The target is a phage tail assembly chaperone from Acinetobacter tandoii.

Target sequence: MNTANAIALPNLASLFLAAADNREIETHEIEGLGKVGIKKLSIAARDEWVASEKHSTICLLQNAVCDPDTGSLVLKEIELERLKELPTTIVDSLIEKIFKHNGMKTVKDLREEQQSEELKNSKADQS

Starting minibinder: DDPVYRAMERALEKLLAKVGEIPAEEAWDRMFNIVAPLFAEYGEDDPDVAELKAILRRFKELSERPEDTREEQKALVREMIRVVRRIRRRAAQ

Here is the predicted structure of the unmutated complex.
Amino acid sequence: MNTANAIALPNLASLFLAAADNREIETHEIEGLGKVGIKKLSIAARDEWVASEKHSTICLLQNAVCDPDTGSLVLKEIELERLKELPTTIVDSLIEKIFKHNGMKTVKDLREEQQSEELKNSKADQS
Amino acid sequence: DDPVYRAMERALEKLLAKVGEIPAEEAWDRMFNIVAPLFAEYGEDDPDVAELKAILRRFKELSERPEDTREEQKALVREMIRVVRRIRRRAAQ
């Protein structure tokens, strides 16, 4: 979705800048929170998360959780000590959505896919 | 053994053979994407997760140096394989 203020020039550099400015947002209804936006992670956000020695989960939240209408990273305005008090069920749900939005599968998802593939391969092994 | 962890190990071994042949930034991206599911599965206080992140940080640091750090980069991928194997053994218990 293009913003009204972003004028995309027809050259390749302009397309990269537009992609950086308009990182895709998925809206989710989160129990206890209402509508929450989940934004694609930037290269910088990924690098910051890897660089974090503590509270890396909170770092992901701060760089992906946003207002679904504005795209503002609203958790960056909240002090770390307060974010550490978030219920783990809410945090786990948000992290799962961040990974899914970014095409990253959890270990659980991968295990379920492998179990399905093993059933198919078991039929092949019978020959 | 768990085929998810075997797939991660195999992907890292394939990547190890390509260190020095592909751009270091691409190699780092592959390392991250291969082990990212472990970050979602285990908490940030997990010492093996912390080690995986430290390996990624060190790899990037080496890749930004002006000298050839190819062998050190390979050693870090080998260390990542060892950590994944350790996690797999923990998960099997």
């Amino acid at each position: 979705m293009n913003t009204a203020n972003a004028i995309a020039l027809p050259n390749l550099a302009s397309l990269f800048l537009a992609a950086a400015d308009n990182r895709e947002i998925e809206t989710h209804e989160i129990e206890g929170l209402g509508k929450v936006g989940i934004k694609k992670l930037s290269i910088a956000a990924r690098d910051e998360w890897v660089a974090s020695e503590k509270h890396s989960t909170i770092c992901l939240l701060q760089n992906a959780v946003c207002d679904p209408d504005t795209g503002s990273l609203v958790l960056k305005e909240i002090e770390l000590e307060r974010l550490k008090e978030l219920p783990t069920t809410i945090v786990d749900s948000l992290i799962e959505k961040i990974f899914k939005h970014n095409g990253m599968k959890t270990v659980k998802d991968l295990r379920e896919e492998q179990q399905s593939e093993e059933l198919k391969n078991s039929k092949a092994d019978q020959s | 053994d768990d085929p998810v962890y075997r797939a991660m190990e195999r992907a890292l071994e394939k990547l190890l053979a390509k260190v020095g042949e592909i751009p270091a930034e691409e190699a780092w991206d592959r390392m991250f994407n291969i082990v990212a599911p472990l970050f979602a599965e285990y908490g940030e206080d997990d010492p093996d997760v912390a080690e995986l992140k430290a390996i990624l940080r060190r790899f990037k640091e080496l890749s930004e140096r002006p000298e050839d750090t190819r062998e050190e980069q390979k050693a870090l991928v080998r260390e990542m394989i060892r950590v994944v194997r350790r996690i797999r053994r923990r998960a099997a218990q």

Every structure and outcome here is a computed prediction, with no binding measurements behind it.

## Design 1: position 53

We begin with phenylalanine in place of the binder's Lys53, which touches target Val50 and hydrogen-bonds to target Ser56 and the backbone of Trp49 and Ser52. With this substitution, the binder is predicted to bind far better. The ring lies against target Trp49 and Val50, and binder Phe39 gains target Ser56 and Thr57. Covering this hydrophobic patch probably outweighs the lost hydrogen bonds. We carry Phe53 forward as the running best.

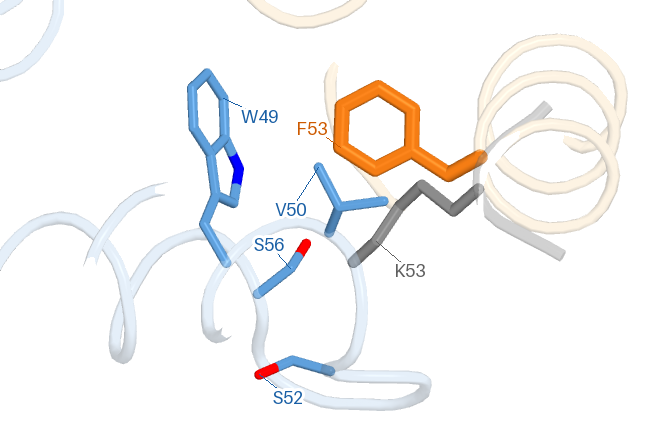
Phenylalanine (orange) in place of binder Lys53 (gray), with target Trp49, Val50, Ser52 and Ser56 (blue). Dashes in these pictures mark polar contacts in a single prediction; some don't hold up in repeat predictions, and the text doesn't count them.

## Design 2: position 44

Next comes proline in place of Glu44, a binder loop residue that hydrogen-bonds to target His55, Ser56 and Thr57. It seems inconsequential for predicted binding, so we keep the running best. Proline rests against target Trp49, Thr57 and Phe99, perhaps making up for the polar contacts it gives up.

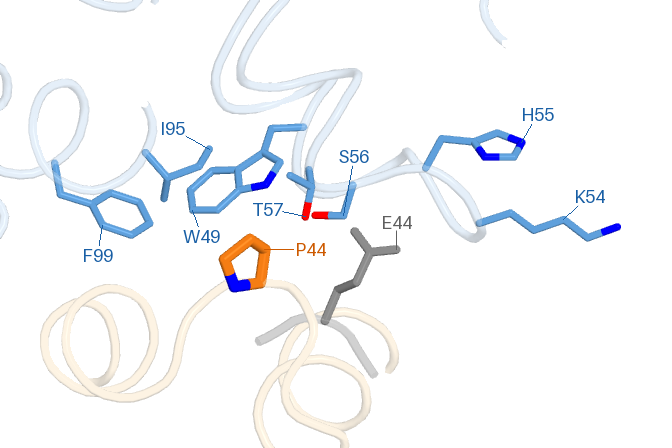
Proline in place of binder Glu44, with target Trp49, His55, Ser56, Thr57 and Phe99.

## Design 3: position 4

Now take isoleucine in place of binder Val4, which sits in the first helix against target Leu110 and Arg111. The prediction puts this below the running best. Isoleucine keeps both partners and adds target Val107, so the contacts don't explain the drop.

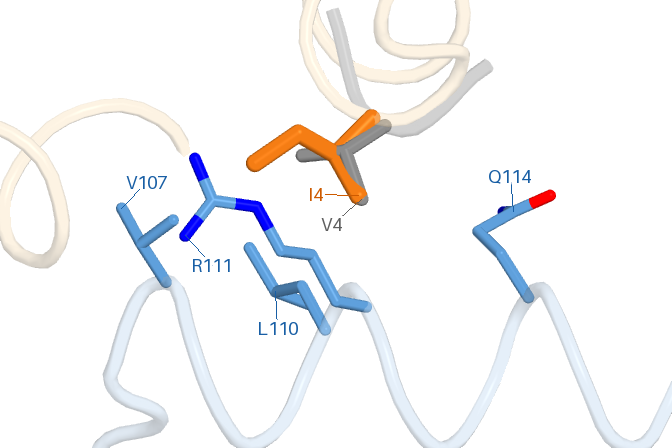
Isoleucine in place of binder Val4, with target Val107, Leu110 and Arg111.

## Design 4: positions 7, 32, 44 and 57

Here the binder gets glycine in place of Ala7, tyrosine in place of Phe32, arginine in place of Glu44 and tryptophan in place of Arg57. Ala7 grazes target Gln114, and Phe32 nestles among target Arg46, Trp49, Val50 and Met104. Glu44 bonds to target residues 55 to 57, while Arg57 meets target Val50, Ala51 and Glu53.

Together, these are expected to make binding far worse. The model finds no reliable placement for the binder, and we cannot single out a cause.

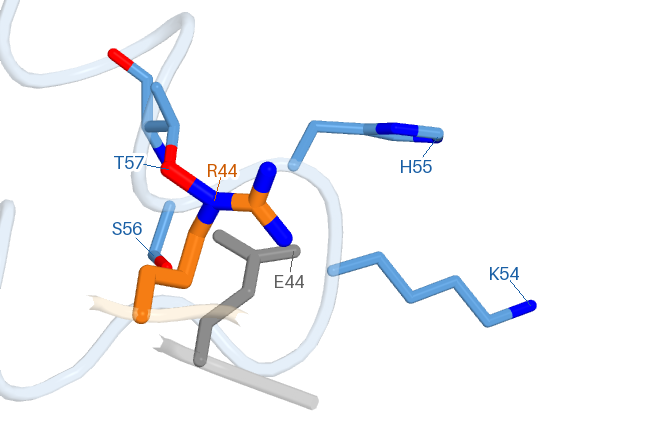
Arginine in place of binder Glu44, with target Lys54, His55, Ser56 and Thr57.

## Design 5: position 29

Consider histidine in place of binder Asp29, a second-helix residue that forms a salt bridge with target Arg46. This appears unfavorable to predicted binding. A hydrogen bond replaces the bridge, and binder Trp28 loses touch with that arginine. A mostly neutral histidine is probably a poorer partner for its positive charge.

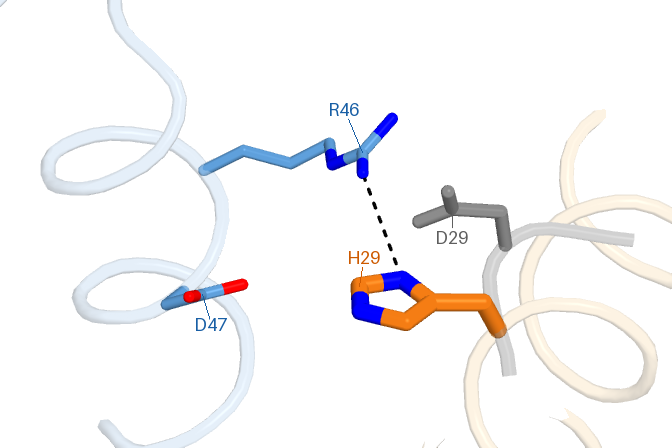
Histidine in place of binder Asp29, with target Arg46 and Asp47.

## Design 6: position 39

Further along that helix, we put tryptophan in place of Phe39, which touches target Trp49, Ser56 and Thr57. The computed result lands above the running best. Tryptophan keeps those neighbors, reaches target Leu60, Ile95 and Phe99, and hydrogen-bonds to Ser56. Its larger ring likely fills this hydrophobic hollow more completely, and Trp39 joins the running best.

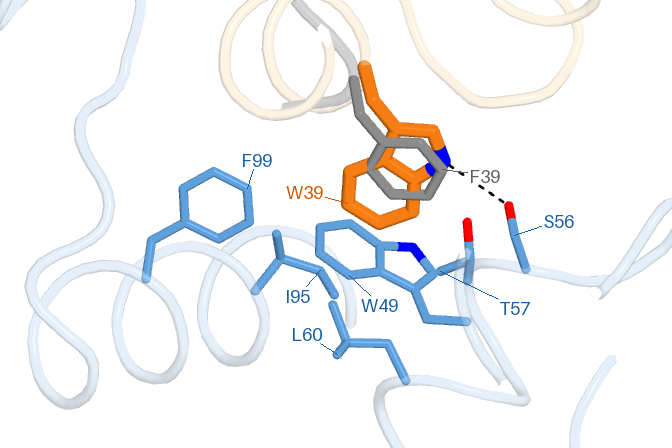
Tryptophan in place of binder Phe39, with target Trp49, Ser56, Thr57, Leu60, Ile95 and Phe99.

## Design 7: position 64

In the binder's third helix comes arginine in place of Glu64, which has no lasting contact with the target. With arginine there, predicted binding is about the same. It finds no steady partner either, presumably why reversing the charge matters so little. We keep Glu64.

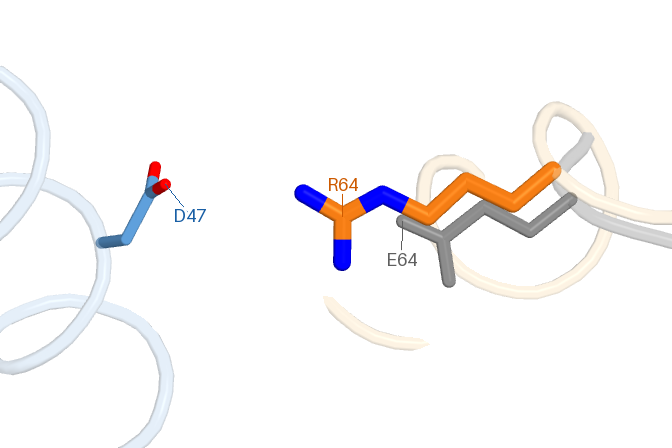
Arginine in place of binder Glu64, with target Asp47.

## Design 8: positions 36, 39, 41 and 44

This design has phenylalanine in place of Ala36, leucine in place of Trp39, threonine in place of Glu41 and histidine in place of Glu44. On the target, Ala36 touches Phe99, Trp39 fills the hollow, Glu41 meets Val107, and Glu44 bonds to Ser56 and Thr57.

The combination looks highly unfavorable to predicted binding. Phe36 adds target Trp49 and Met104, and Thr41 and His44 make hydrogen bonds, but Leu39 only brushes target Trp49 and Phe99. Emptying the hollow is a plausible cause, though not an isolated one.

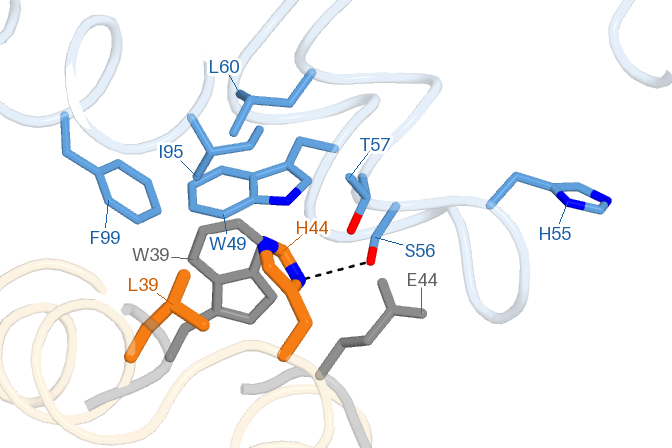
Histidine in place of binder Glu44 and leucine in place of Trp39, with target Trp49, Ser56, Leu60, Ile95 and Phe99.

## Design 9: position 36

What about tyrosine in place of binder Ala36, beside target Phe99? The prediction places it level with the running best, so alanine stays. Tyrosine adds target Trp49, Met104 and a hydrogen bond to the Lys105 backbone, while binder Pro37 loses that lysine. The gains and the loss may cancel.

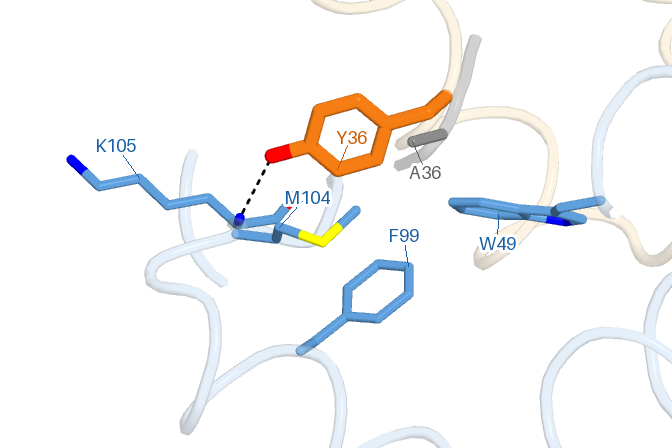
Tyrosine in place of binder Ala36, with target Trp49, Phe99, Met104 and Lys105.

## Design 10: positions 2, 32, 44 and 56

Now the binder has glutamate in place of Asp2, histidine in place of Phe32, aspartate in place of Glu44 and isoleucine in place of Leu56. Asp2 forms a salt bridge with target Arg111 and Leu56 touches target Val50, while Phe32 and Glu44 sit as before.

With these in place, the binder is expected to bind far worse. Three positions largely keep their partners, but His32 loses target Val50 and Met104. A smaller, polar ring may suit that greasy surface poorly, although the other substitutions could contribute.

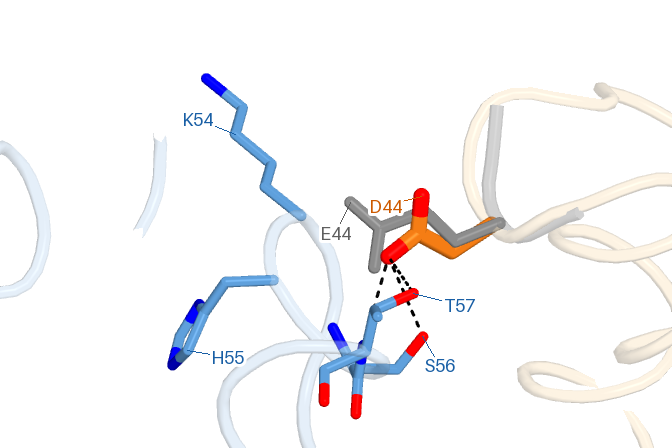
Aspartate in place of binder Glu44, with target His55, Ser56 and Thr57.

## Design 11: positions 4, 29, 36 and 53

Here we see leucine in place of Val4, arginine in place of Asp29, valine in place of Ala36 and alanine in place of Phe53. In order, the old residues meet target Leu110 and Arg111, Arg46, Phe99, and the Trp49–Val50 patch.

This set seems unfavorable to predicted binding. Leu4 and Val36 gain neighbors, but Arg29 and Ala53 hold no steady contact, and binder Lys60 ends up near the like-charged target Arg46. The lost salt bridge, uncovered patch and repulsion could all contribute.

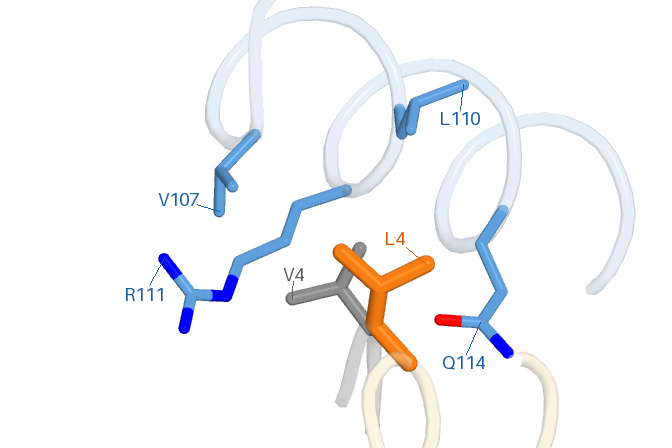
Leucine in place of binder Val4, with target Val107, Leu110 and Arg111.

## Design 12: position 53

Take aspartate in place of binder Phe53, the ring against target Trp49 and Val50. Modelling puts it far below the running best and yields no trustworthy bound arrangement. A short, charged side chain is probably unable to cover this patch and costly to bury there.

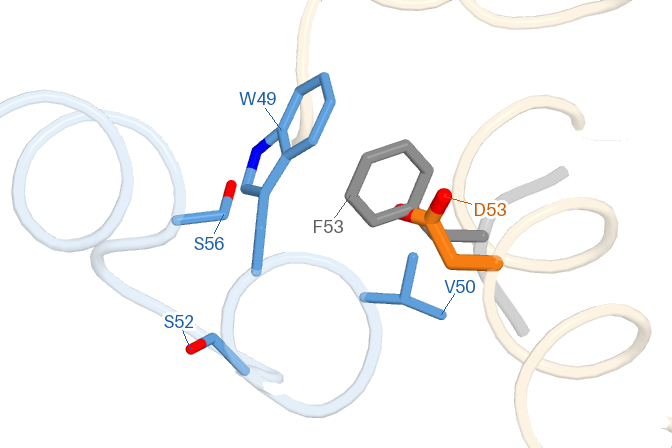
Aspartate in place of binder Phe53, with target Trp49, Val50, Ser52 and Ser56.

## Design 13: position 38

Next is serine in place of binder Leu38, which only grazes target Val107. With serine there, predicted binding is weaker. The faint contact persists and binder Tyr5 also reaches Val107, so the interface offers no clear explanation. Leucine may help support the binder's own fold.

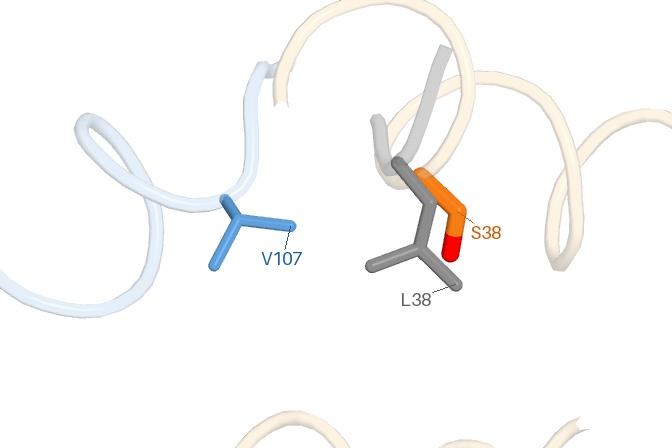
Serine in place of binder Leu38, with target Val107.

## Design 14: positions 37, 40, 44 and 50

This design puts alanine in place of Pro37, glutamate in place of Ala40, leucine in place of Glu44 and arginine in place of Ala50. Pro37 lies against target Lys105, Thr106, Val107 and Leu110, and Ala40 against target Phe99. Glu44 bonds to target Ser56 and Thr57, while Ala50 has no steady partner.

The combination appears favorable to predicted binding and becomes the running best. Ala37 keeps only target Thr106, which Glu40 now touches alongside Phe99. Leu44 rests on target Glu53, Arg50 hydrogen-bonds to that residue's backbone, and binder Ala36 gains target Trp49. Removing proline may also relax the second helix, but no one substitution can take the credit.

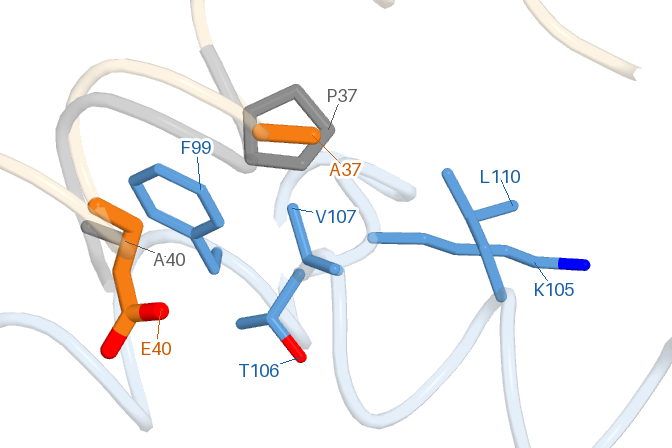
Alanine in place of binder Pro37 and glutamate in place of Ala40, with target Phe99, Lys105, Thr106, Val107 and Leu110.

## Design 15: position 53

Now we put lysine back in place of binder Phe53, which still covers target Trp49 and Val50. The computed outcome falls below the running best. Lysine touches both and makes hydrogen bonds to target Trp49, Ser52 and Ser56, while binder Trp39 loses its own bond to Ser56. Again, polar contacts seem a poor exchange for the ring.

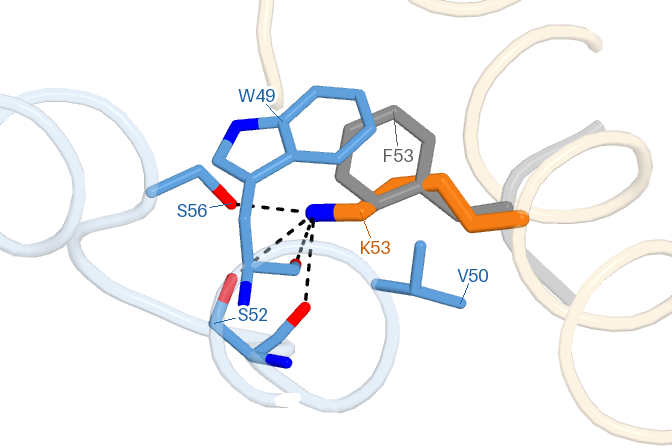
Lysine in place of binder Phe53, with target Trp49, Val50, Ser52 and Ser56.

## Design 16: positions 32, 41, 53 and 56

Here the binder takes histidine in place of Phe32, arginine in place of Glu41, leucine in place of Phe53 and methionine in place of Leu56. Both phenylalanines touch target Trp49 and Val50, Glu41 meets target Val107, and Leu56 meets target Val50.

With these changes, predicted binding is far worse. Arg41 and Met56 keep their partners, but His32 again loses target Val50 and Met104, and Leu53 loses target Trp49. Thinner packing around the patch is a likely cause, though we cannot apportion it.

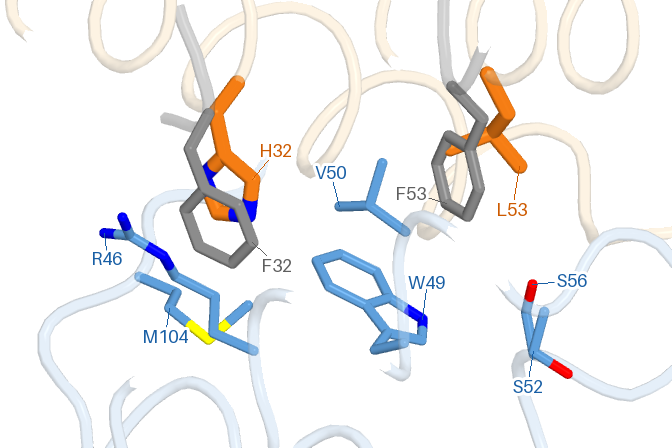
Histidine in place of binder Phe32 and leucine in place of Phe53, with target Arg46, Trp49, Val50 and Met104.

## What this target wants

The overall best is design 14, carrying Ala37, Trp39, Glu40, Leu44, Arg50 and Phe53. Its modelled interface is confident, and it is predicted to bind far better than the starting binder.

Final sequence: DDPVYRAMERALEKLLAKVGEIPAEEAWDRMFNIVAALWEEYGLDDPDVRELFAILRRFKELSERPEDTREEQKALVREMIRVVRRIRRRAAQ

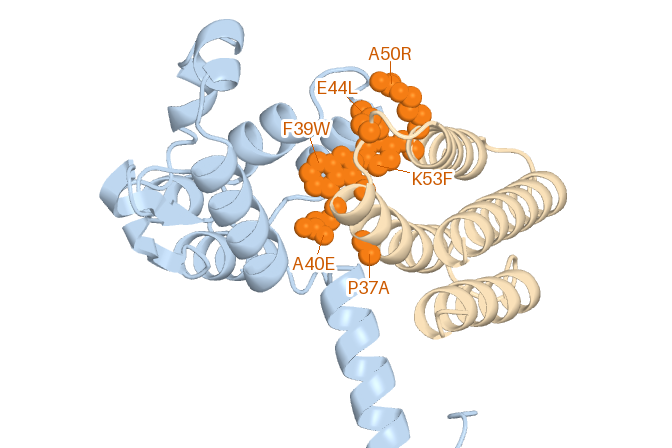
The final complex, with the target pale blue, the binder pale orange and side chains that differ from the start as orange spheres.

Above all, the predictions favor aromatic side chains around target Trp49 and Val50. They favor phenylalanine at binder position 53, and tryptophan at 39 to reach target Leu60, Ile95 and Phe99. Binder Phe32 looks worth keeping too, though it only ever changed alongside other residues.

Around that core, the best model has binder Trp28, Leu56 and Arg57 against target Val50, and salt bridges from binder Asp2 to target Arg111 and from binder Lys60 to target Asp47. The predictions also favor keeping binder Asp29, Val4 and Leu38. Binder positions 36 and 64 tolerate the single substitutions tried, and position 44 can do without its hydrogen bonds.

What the predictions disfavor is a charged residue at binder position 53 and, less certainly, smaller side chains at 32 and 39. Extra contacts alone do not guarantee better predicted binding.